Researcher: An arginine on one of the target's helices stands out at this site, its long, charged side chain beside a leucine and an isoleucine. The protein is YcfA, a predicted bacterial RNA-binding protein of the HicA-like family.

The target sequence is: MSPKRPTETPKEVIRRLLADGWTERRGKGDHRNFVKPGHGVVTVDTGVREIPIGTLRNIYRVAGWPW

The starting nanobody, numbered sequentially, is: QVQLQESGGGLVQAGGSLRLSCAASGSIYDILFMGWYRQAPGKEREFVAGITDEGRTNYADSVKGRFTISRDNDTVYLQMNSLKPEDTAVYYCAAHVVDDDDGYDFREYWGQGTQVTVSS

How do they meet?

Modeller: Every structure and outcome here is a prediction, with no binding measurements behind it. The binder's CDR1 and CDR2 loops cover the target's helix from Lys11 to Ala19, forming salt bridges with Lys11 and that arginine, Arg15. CDR3 reaches the strand at the target's Arg32.

Researcher: The first trial gives the binder glutamine in place of Thr52, tyrosine in place of His96 and histidine in place of Arg107. What happens?

Modeller: It ranks far lower. Thr52 originally rests on the target's Arg15 and Ala19, and His96 on Leu18. The variant has no reliable placement, so its contacts cannot explain why.

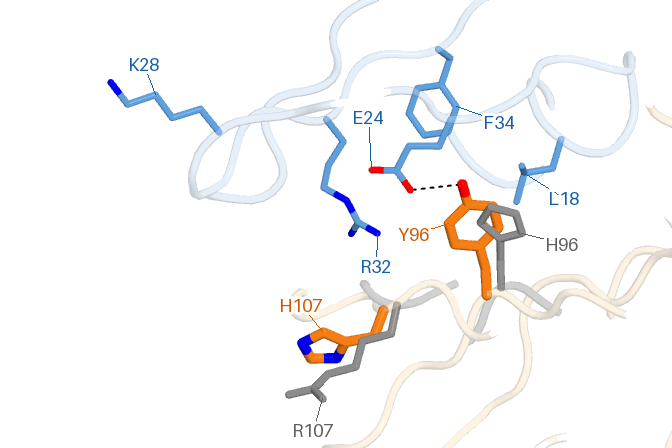
Tyrosine in place of His96 and histidine in place of Arg107 near target Leu18 and Lys28, with old side chains gray, new ones orange and target residues blue. Only one of the repeated predictions is pictured each time, with dashes for its possible hydrogen bonds; the description keeps to bonds found in a majority of the models.

Researcher: What about tyrosine in place of Phe33, and glutamine in place of both Asp53 and Arg107?

Modeller: The predicted effect is strongly negative, and the pose becomes uncertain. Neutralizing Asp53 forfeits a salt bridge to the target's Arg15, while tyrosine brings a hydroxyl to a nonpolar contact with Leu18 and Ala19. Either could matter.

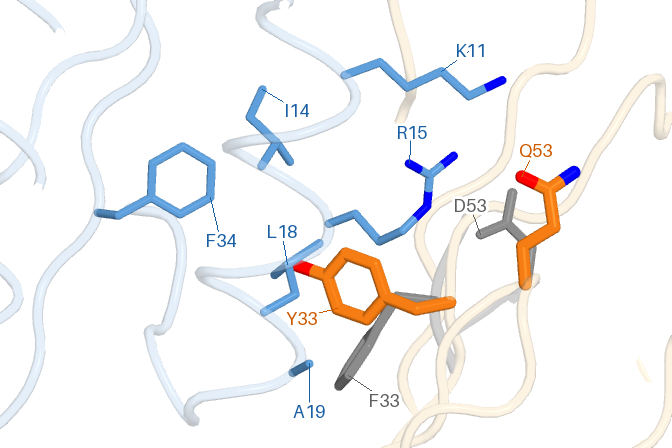
Tyrosine in place of Phe33 and glutamine in place of Asp53, overlaid on the earlier pose near target Arg15 and Leu18.

Researcher: Glutamate in place of Arg56, glycine in place of Asn58 and glutamine in place of Asp105?

Modeller: That is a poorer predicted binder, with no dependable pose. Glutamate should relieve repulsion from the target's Arg16, but glycine removes the side chain that hydrogen-bonds to Ala19's backbone.

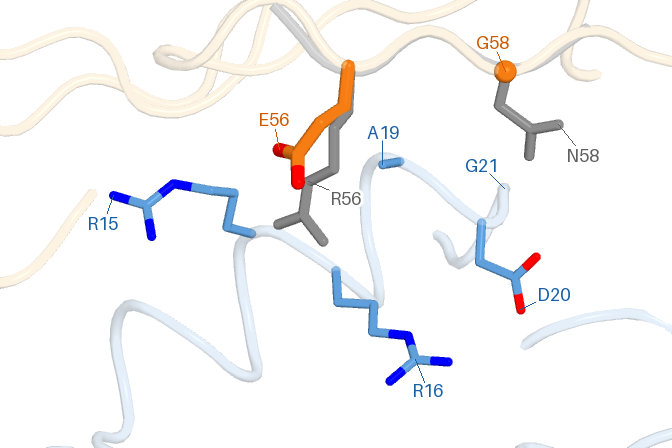
Glutamate in place of Arg56 and glycine in place of Asn58, overlaid on the earlier pose near target Arg16 and Ala19.

Researcher: Asparagine in place of Asp30, isoleucine in place of Glu54 and glycine in place of Tyr104?

Modeller: These are expected to reduce affinity greatly. The binder gives up two acids that pair with the target's Lys11 and Arg15, plus a ring grazing Thr46. No clear pose emerges.

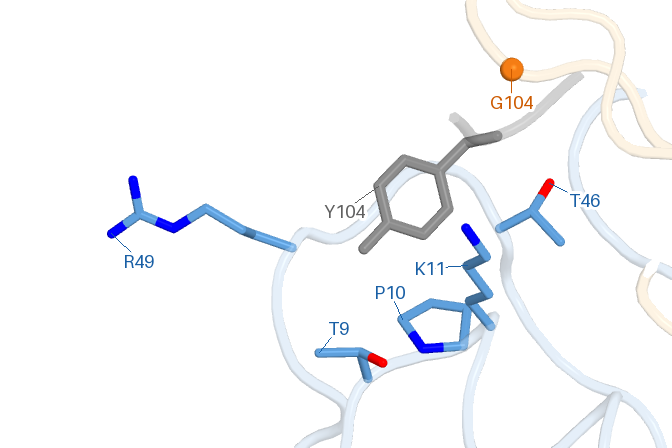
Glycine in place of Tyr104, near target Lys11 and Thr46.

Researcher: Serine in place of Glu54, histidine in place of Tyr104 and leucine in place of Phe106?

Modeller: The variant ranks much lower. Serine cannot form a salt bridge with the target's Arg15, and leucine offers less surface than the ring lying against Lys11, Ile14 and Thr46. With the placement unresolved, these are only possible causes.

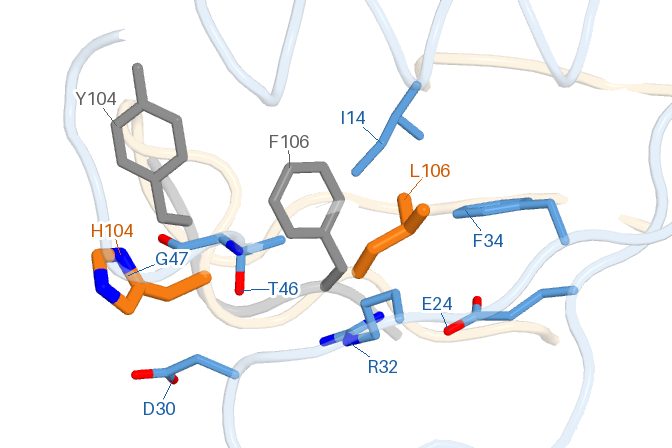
Leucine in place of Phe106 and histidine in place of Tyr104, near target Ile14 and Thr46.

Researcher: Serine in place of Leu32, methionine in place of Phe33 and alanine in place of Arg107?

Modeller: They are predicted to destabilize the complex severely, and docking is uncertain. Leu32 covers the target's Ile14 and the stems of Lys11 and Arg15, a greasy surface that small, polar serine probably suits poorly.

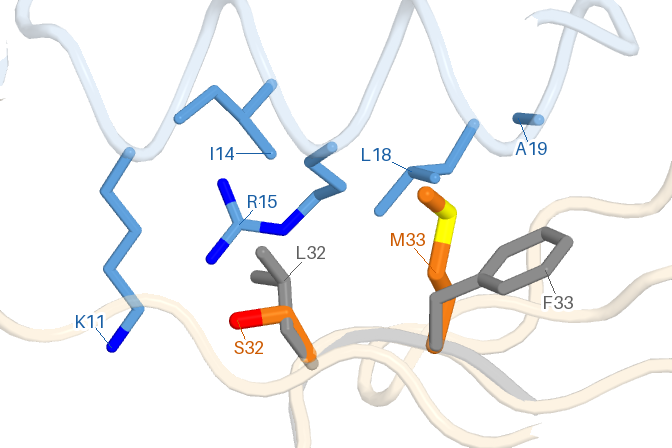
Serine in place of Leu32 and methionine in place of Phe33, overlaid on the earlier pose near target Ile14 and Leu18.

Researcher: Tryptophan in place of Arg56, tyrosine in place of His96, histidine in place of Arg107 and phenylalanine in place of Glu108?

Modeller: This ranks higher and becomes the best design so far. Where histidine touches only the target's Leu18, Tyr96 reaches Ile14, Leu18 and Phe34 and hydrogen-bonds to Glu24. Phe108 lies against Leu18, Thr23 and Glu24, replacing an acid that merely brushes Glu24. Removing the arginines also ends like-charge encounters with the target's Arg16 and Lys28. Tyr96 and His107 appear in the first trial too, so their company evidently matters.

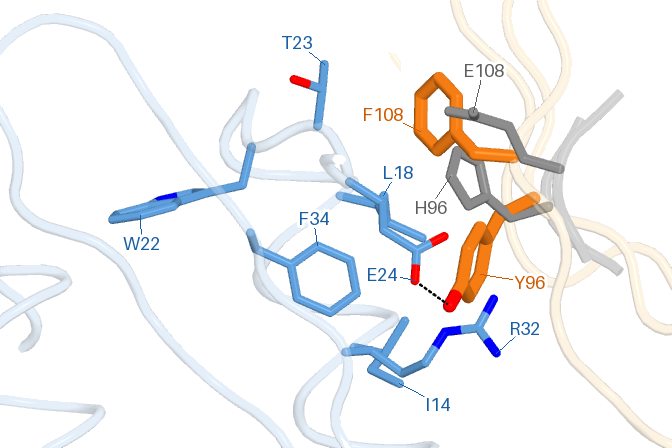
Tyrosine in place of His96 and phenylalanine in place of Glu108, near target Leu18, Thr23 and Glu24.

Researcher: On that design, tyrosine in place of Leu32, histidine in place of Thr52 and glycine in place of Phe108?

Modeller: The predicted effect is sharply negative, without a trustworthy pose. Glycine discards the new ring contact, and the bulkier residues may crowd the target's Lys11 and Arg15.

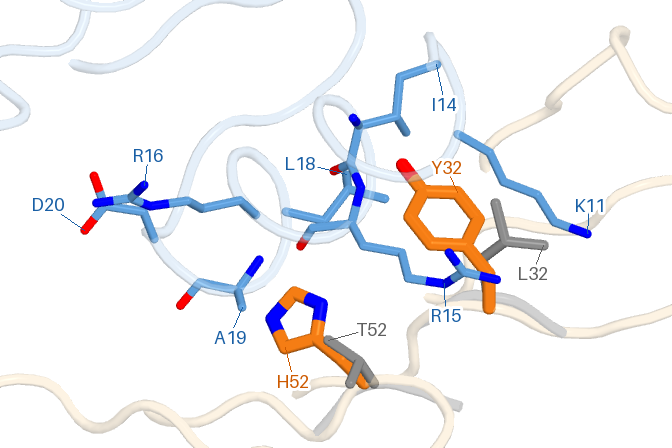
Tyrosine in place of Leu32 and histidine in place of Thr52, overlaid on the earlier pose near target Lys11 and Arg15.

Researcher: Isoleucine in place of Asp30, leucine in place of Thr52 and serine in place of Tyr96?

Modeller: A far poorer predicted binder results, its position unsettled. Serine is probably too short to span the target's Ile14 and Glu24, and isoleucine cannot balance Lys11's charge.

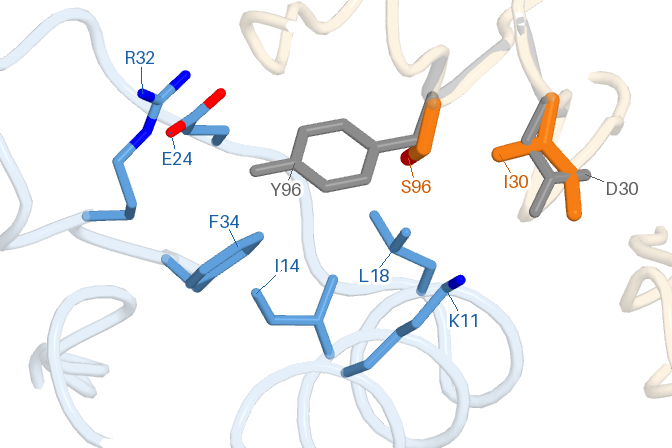
Serine in place of Tyr96 and isoleucine in place of Asp30, overlaid on the earlier pose near target Lys11 and Glu24.

Researcher: Glutamine in place of Thr52, and isoleucine in place of both Glu54 and Thr57?

Modeller: Together they are expected to enhance affinity greatly, and all are carried forward. Threonine only leans on the target's Arg15, whereas the longer Gln52 hydrogen-bonds to its side chain and backbone. Ile54 gives up the salt bridge but stays against Arg15, and the binder's Trp56 joins it. Ile57 makes no lasting contact. Gln52 and Ile54 each appear in earlier, lower-ranked variants, so the gain belongs to this combination.

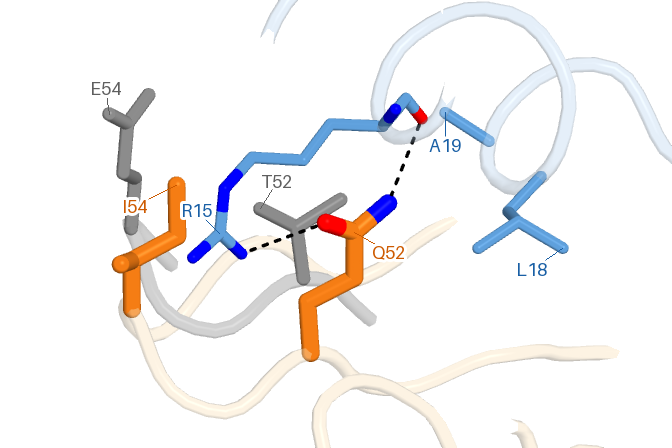
Glutamine in place of Thr52 and isoleucine in place of Glu54, near target Arg15.

Researcher: Next, threonine in place of Gln52, arginine in place of Ile54 and glutamate in place of Asp105?

Modeller: That ranks lower than the best design so far. The hydrogen bonds from position 52 to the target's Arg15 vanish, and Arg54 puts a positive charge beside it. Asp105 by now has a salt bridge with the target's Arg32, which glutamate does not keep.

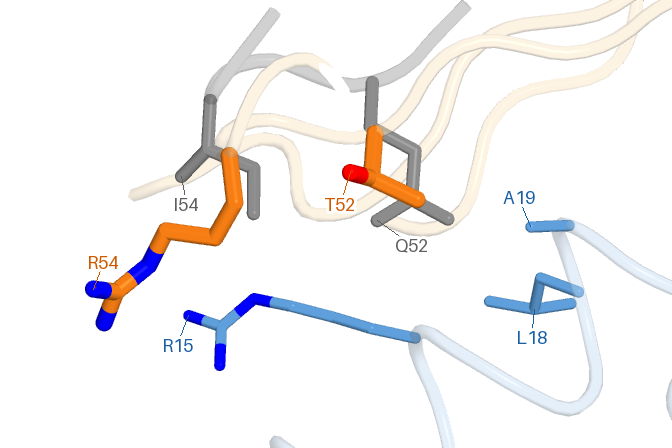
Threonine in place of Gln52 and arginine in place of Ile54, near target Arg15.

Researcher: Phenylalanine in place of Leu32, histidine in place of Asp105 and methionine in place of Phe106?

Modeller: The predicted effect is positive, making this the best design so far. Phe32 keeps the target's Lys11 and Arg15 and adds Leu18. His105 trades the salt bridge for contact with the target's Gly29 and a hydrogen bond to its Asp30. Met106 preserves the hydrogen bond to Arg32, which uses backbone and so need not depend on a ring.

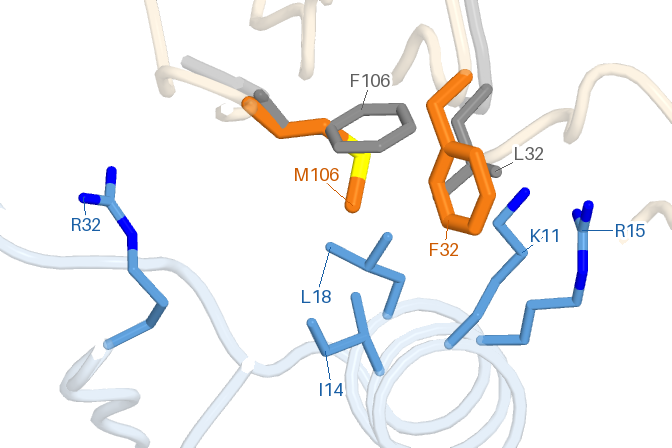
Phenylalanine in place of Leu32 and methionine in place of Phe106, near target Leu18 and Arg32.

Researcher: From there, leucine in place of both Phe32 and Phe108, and asparagine in place of Asp53?

Modeller: It ranks far lower, with no convincing pose. Asparagine removes the remaining salt bridge to the target's Arg15, and the leucines may cover Leu18 and Thr23 less well than the rings.

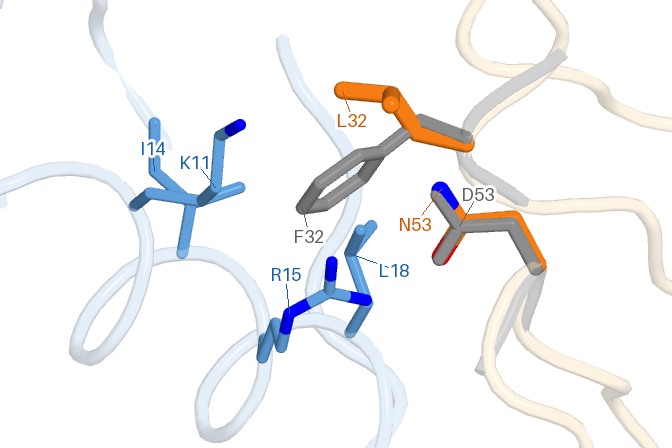
Leucine in place of Phe32 and asparagine in place of Asp53, overlaid on the earlier pose near target Arg15 and Leu18.

Researcher: Threonine in place of Gln52, glutamate in place of both Ile54 and His105, and phenylalanine in place of Met106?

Modeller: These are predicted to destabilize the complex greatly. Glu54 regains its salt bridge to the target's Arg15, but Gln52's hydrogen bonds and Trp56's contact disappear. Glu105 loses the bond to the target's Asp30, while Phe106 keeps the backbone bond. An extra ion pair apparently cannot compensate.

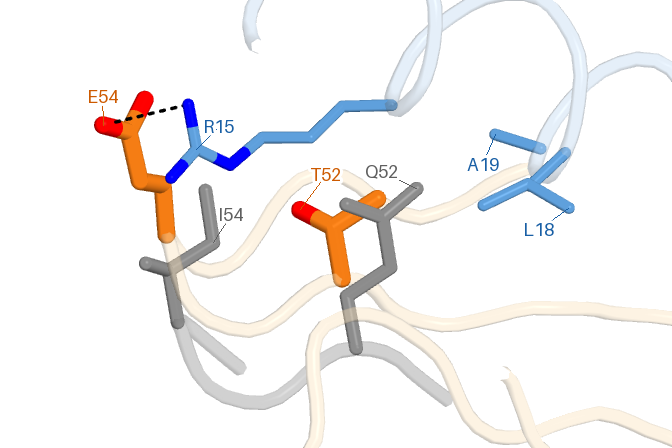
Threonine in place of Gln52 and glutamate in place of Ile54, near target Arg15.

Researcher: Leucine in place of Phe33, tyrosine in place of Trp56, aspartate in place of Tyr96 and phenylalanine in place of Tyr104?

Modeller: This is a much poorer predicted binder, and its pose is unreliable. The side chains against the target's Leu18 and Arg15 shrink, and Asp96 would put an acid near Glu24, plausibly repelling it.

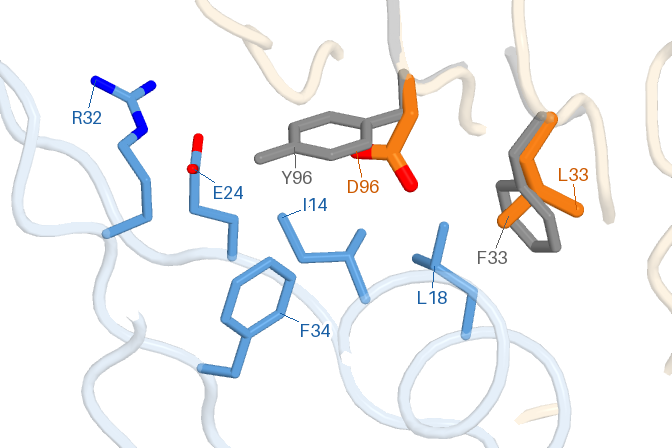
Aspartate in place of Tyr96 and leucine in place of Phe33, overlaid on the earlier pose near target Leu18 and Glu24.

Researcher: Alanine in place of Phe32, methionine in place of Asn58, tryptophan in place of Tyr96 and serine in place of His105?

Modeller: Expected affinity drops steeply, with no firm placement. Alanine would uncover the target's helix, methionine alters the Ala19 contact, tryptophan lacks the hydroxyl suited to Glu24, and serine may fall short of the target's Asp30.

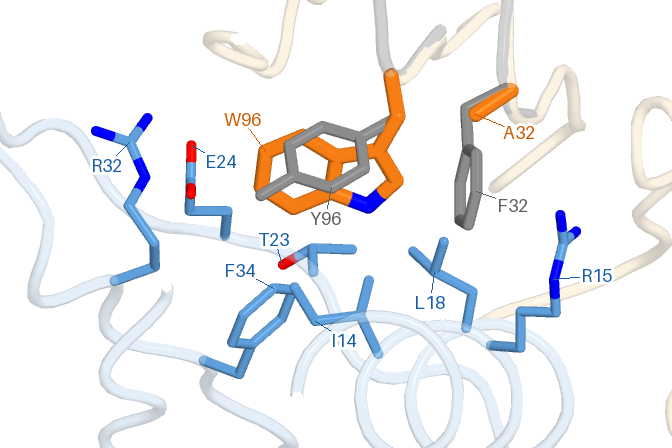
Tryptophan in place of Tyr96 and alanine in place of Phe32, overlaid on the earlier pose near target Leu18 and Glu24.

Researcher: Which design is best overall?

Modeller: The one from the twelfth trial, which includes the mutations of the seventh and tenth. It ranks far higher than the start, with a confidently predicted interface.

Its sequence is: QVQLQESGGGLVQAGGSLRLSCAASGSIYDIFFMGWYRQAPGKEREFVAGIQDIGWINYADSVKGRFTISRDNDTVYLQMNSLKPEDTAVYYCAAYVVDDDDGYHMHFYWGQGTQVTVSS

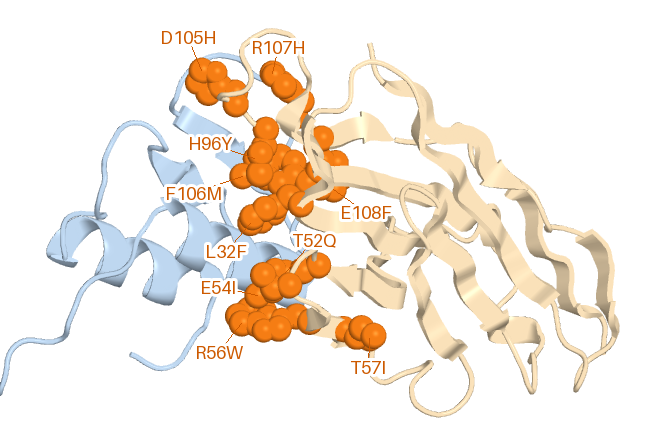
The final complex, with the target pale blue, the binder pale orange and side chains that differ from the start as orange spheres.

Researcher: What does this target want from a binder?

Modeller: The predictions favor surrounding its Arg15 with the binder's hydrogen-bonding Gln52, acidic Asp53 and nonpolar Ile54 and Trp56. Its Leu18 patch suits aromatic rings at binder positions 32, 33 and 96, with Tyr96 also bonding to Glu24. Another ring at 108 covers the target's Thr23, His105 engages its Asp30, and the backbone at 106 holds its Arg32.

The predictions disfavor positive charge beside the target's Arg15, neutralizing the binder's Asp53, and shrinking those rings. Since every trial combines mutations, each of these preferences is an inference.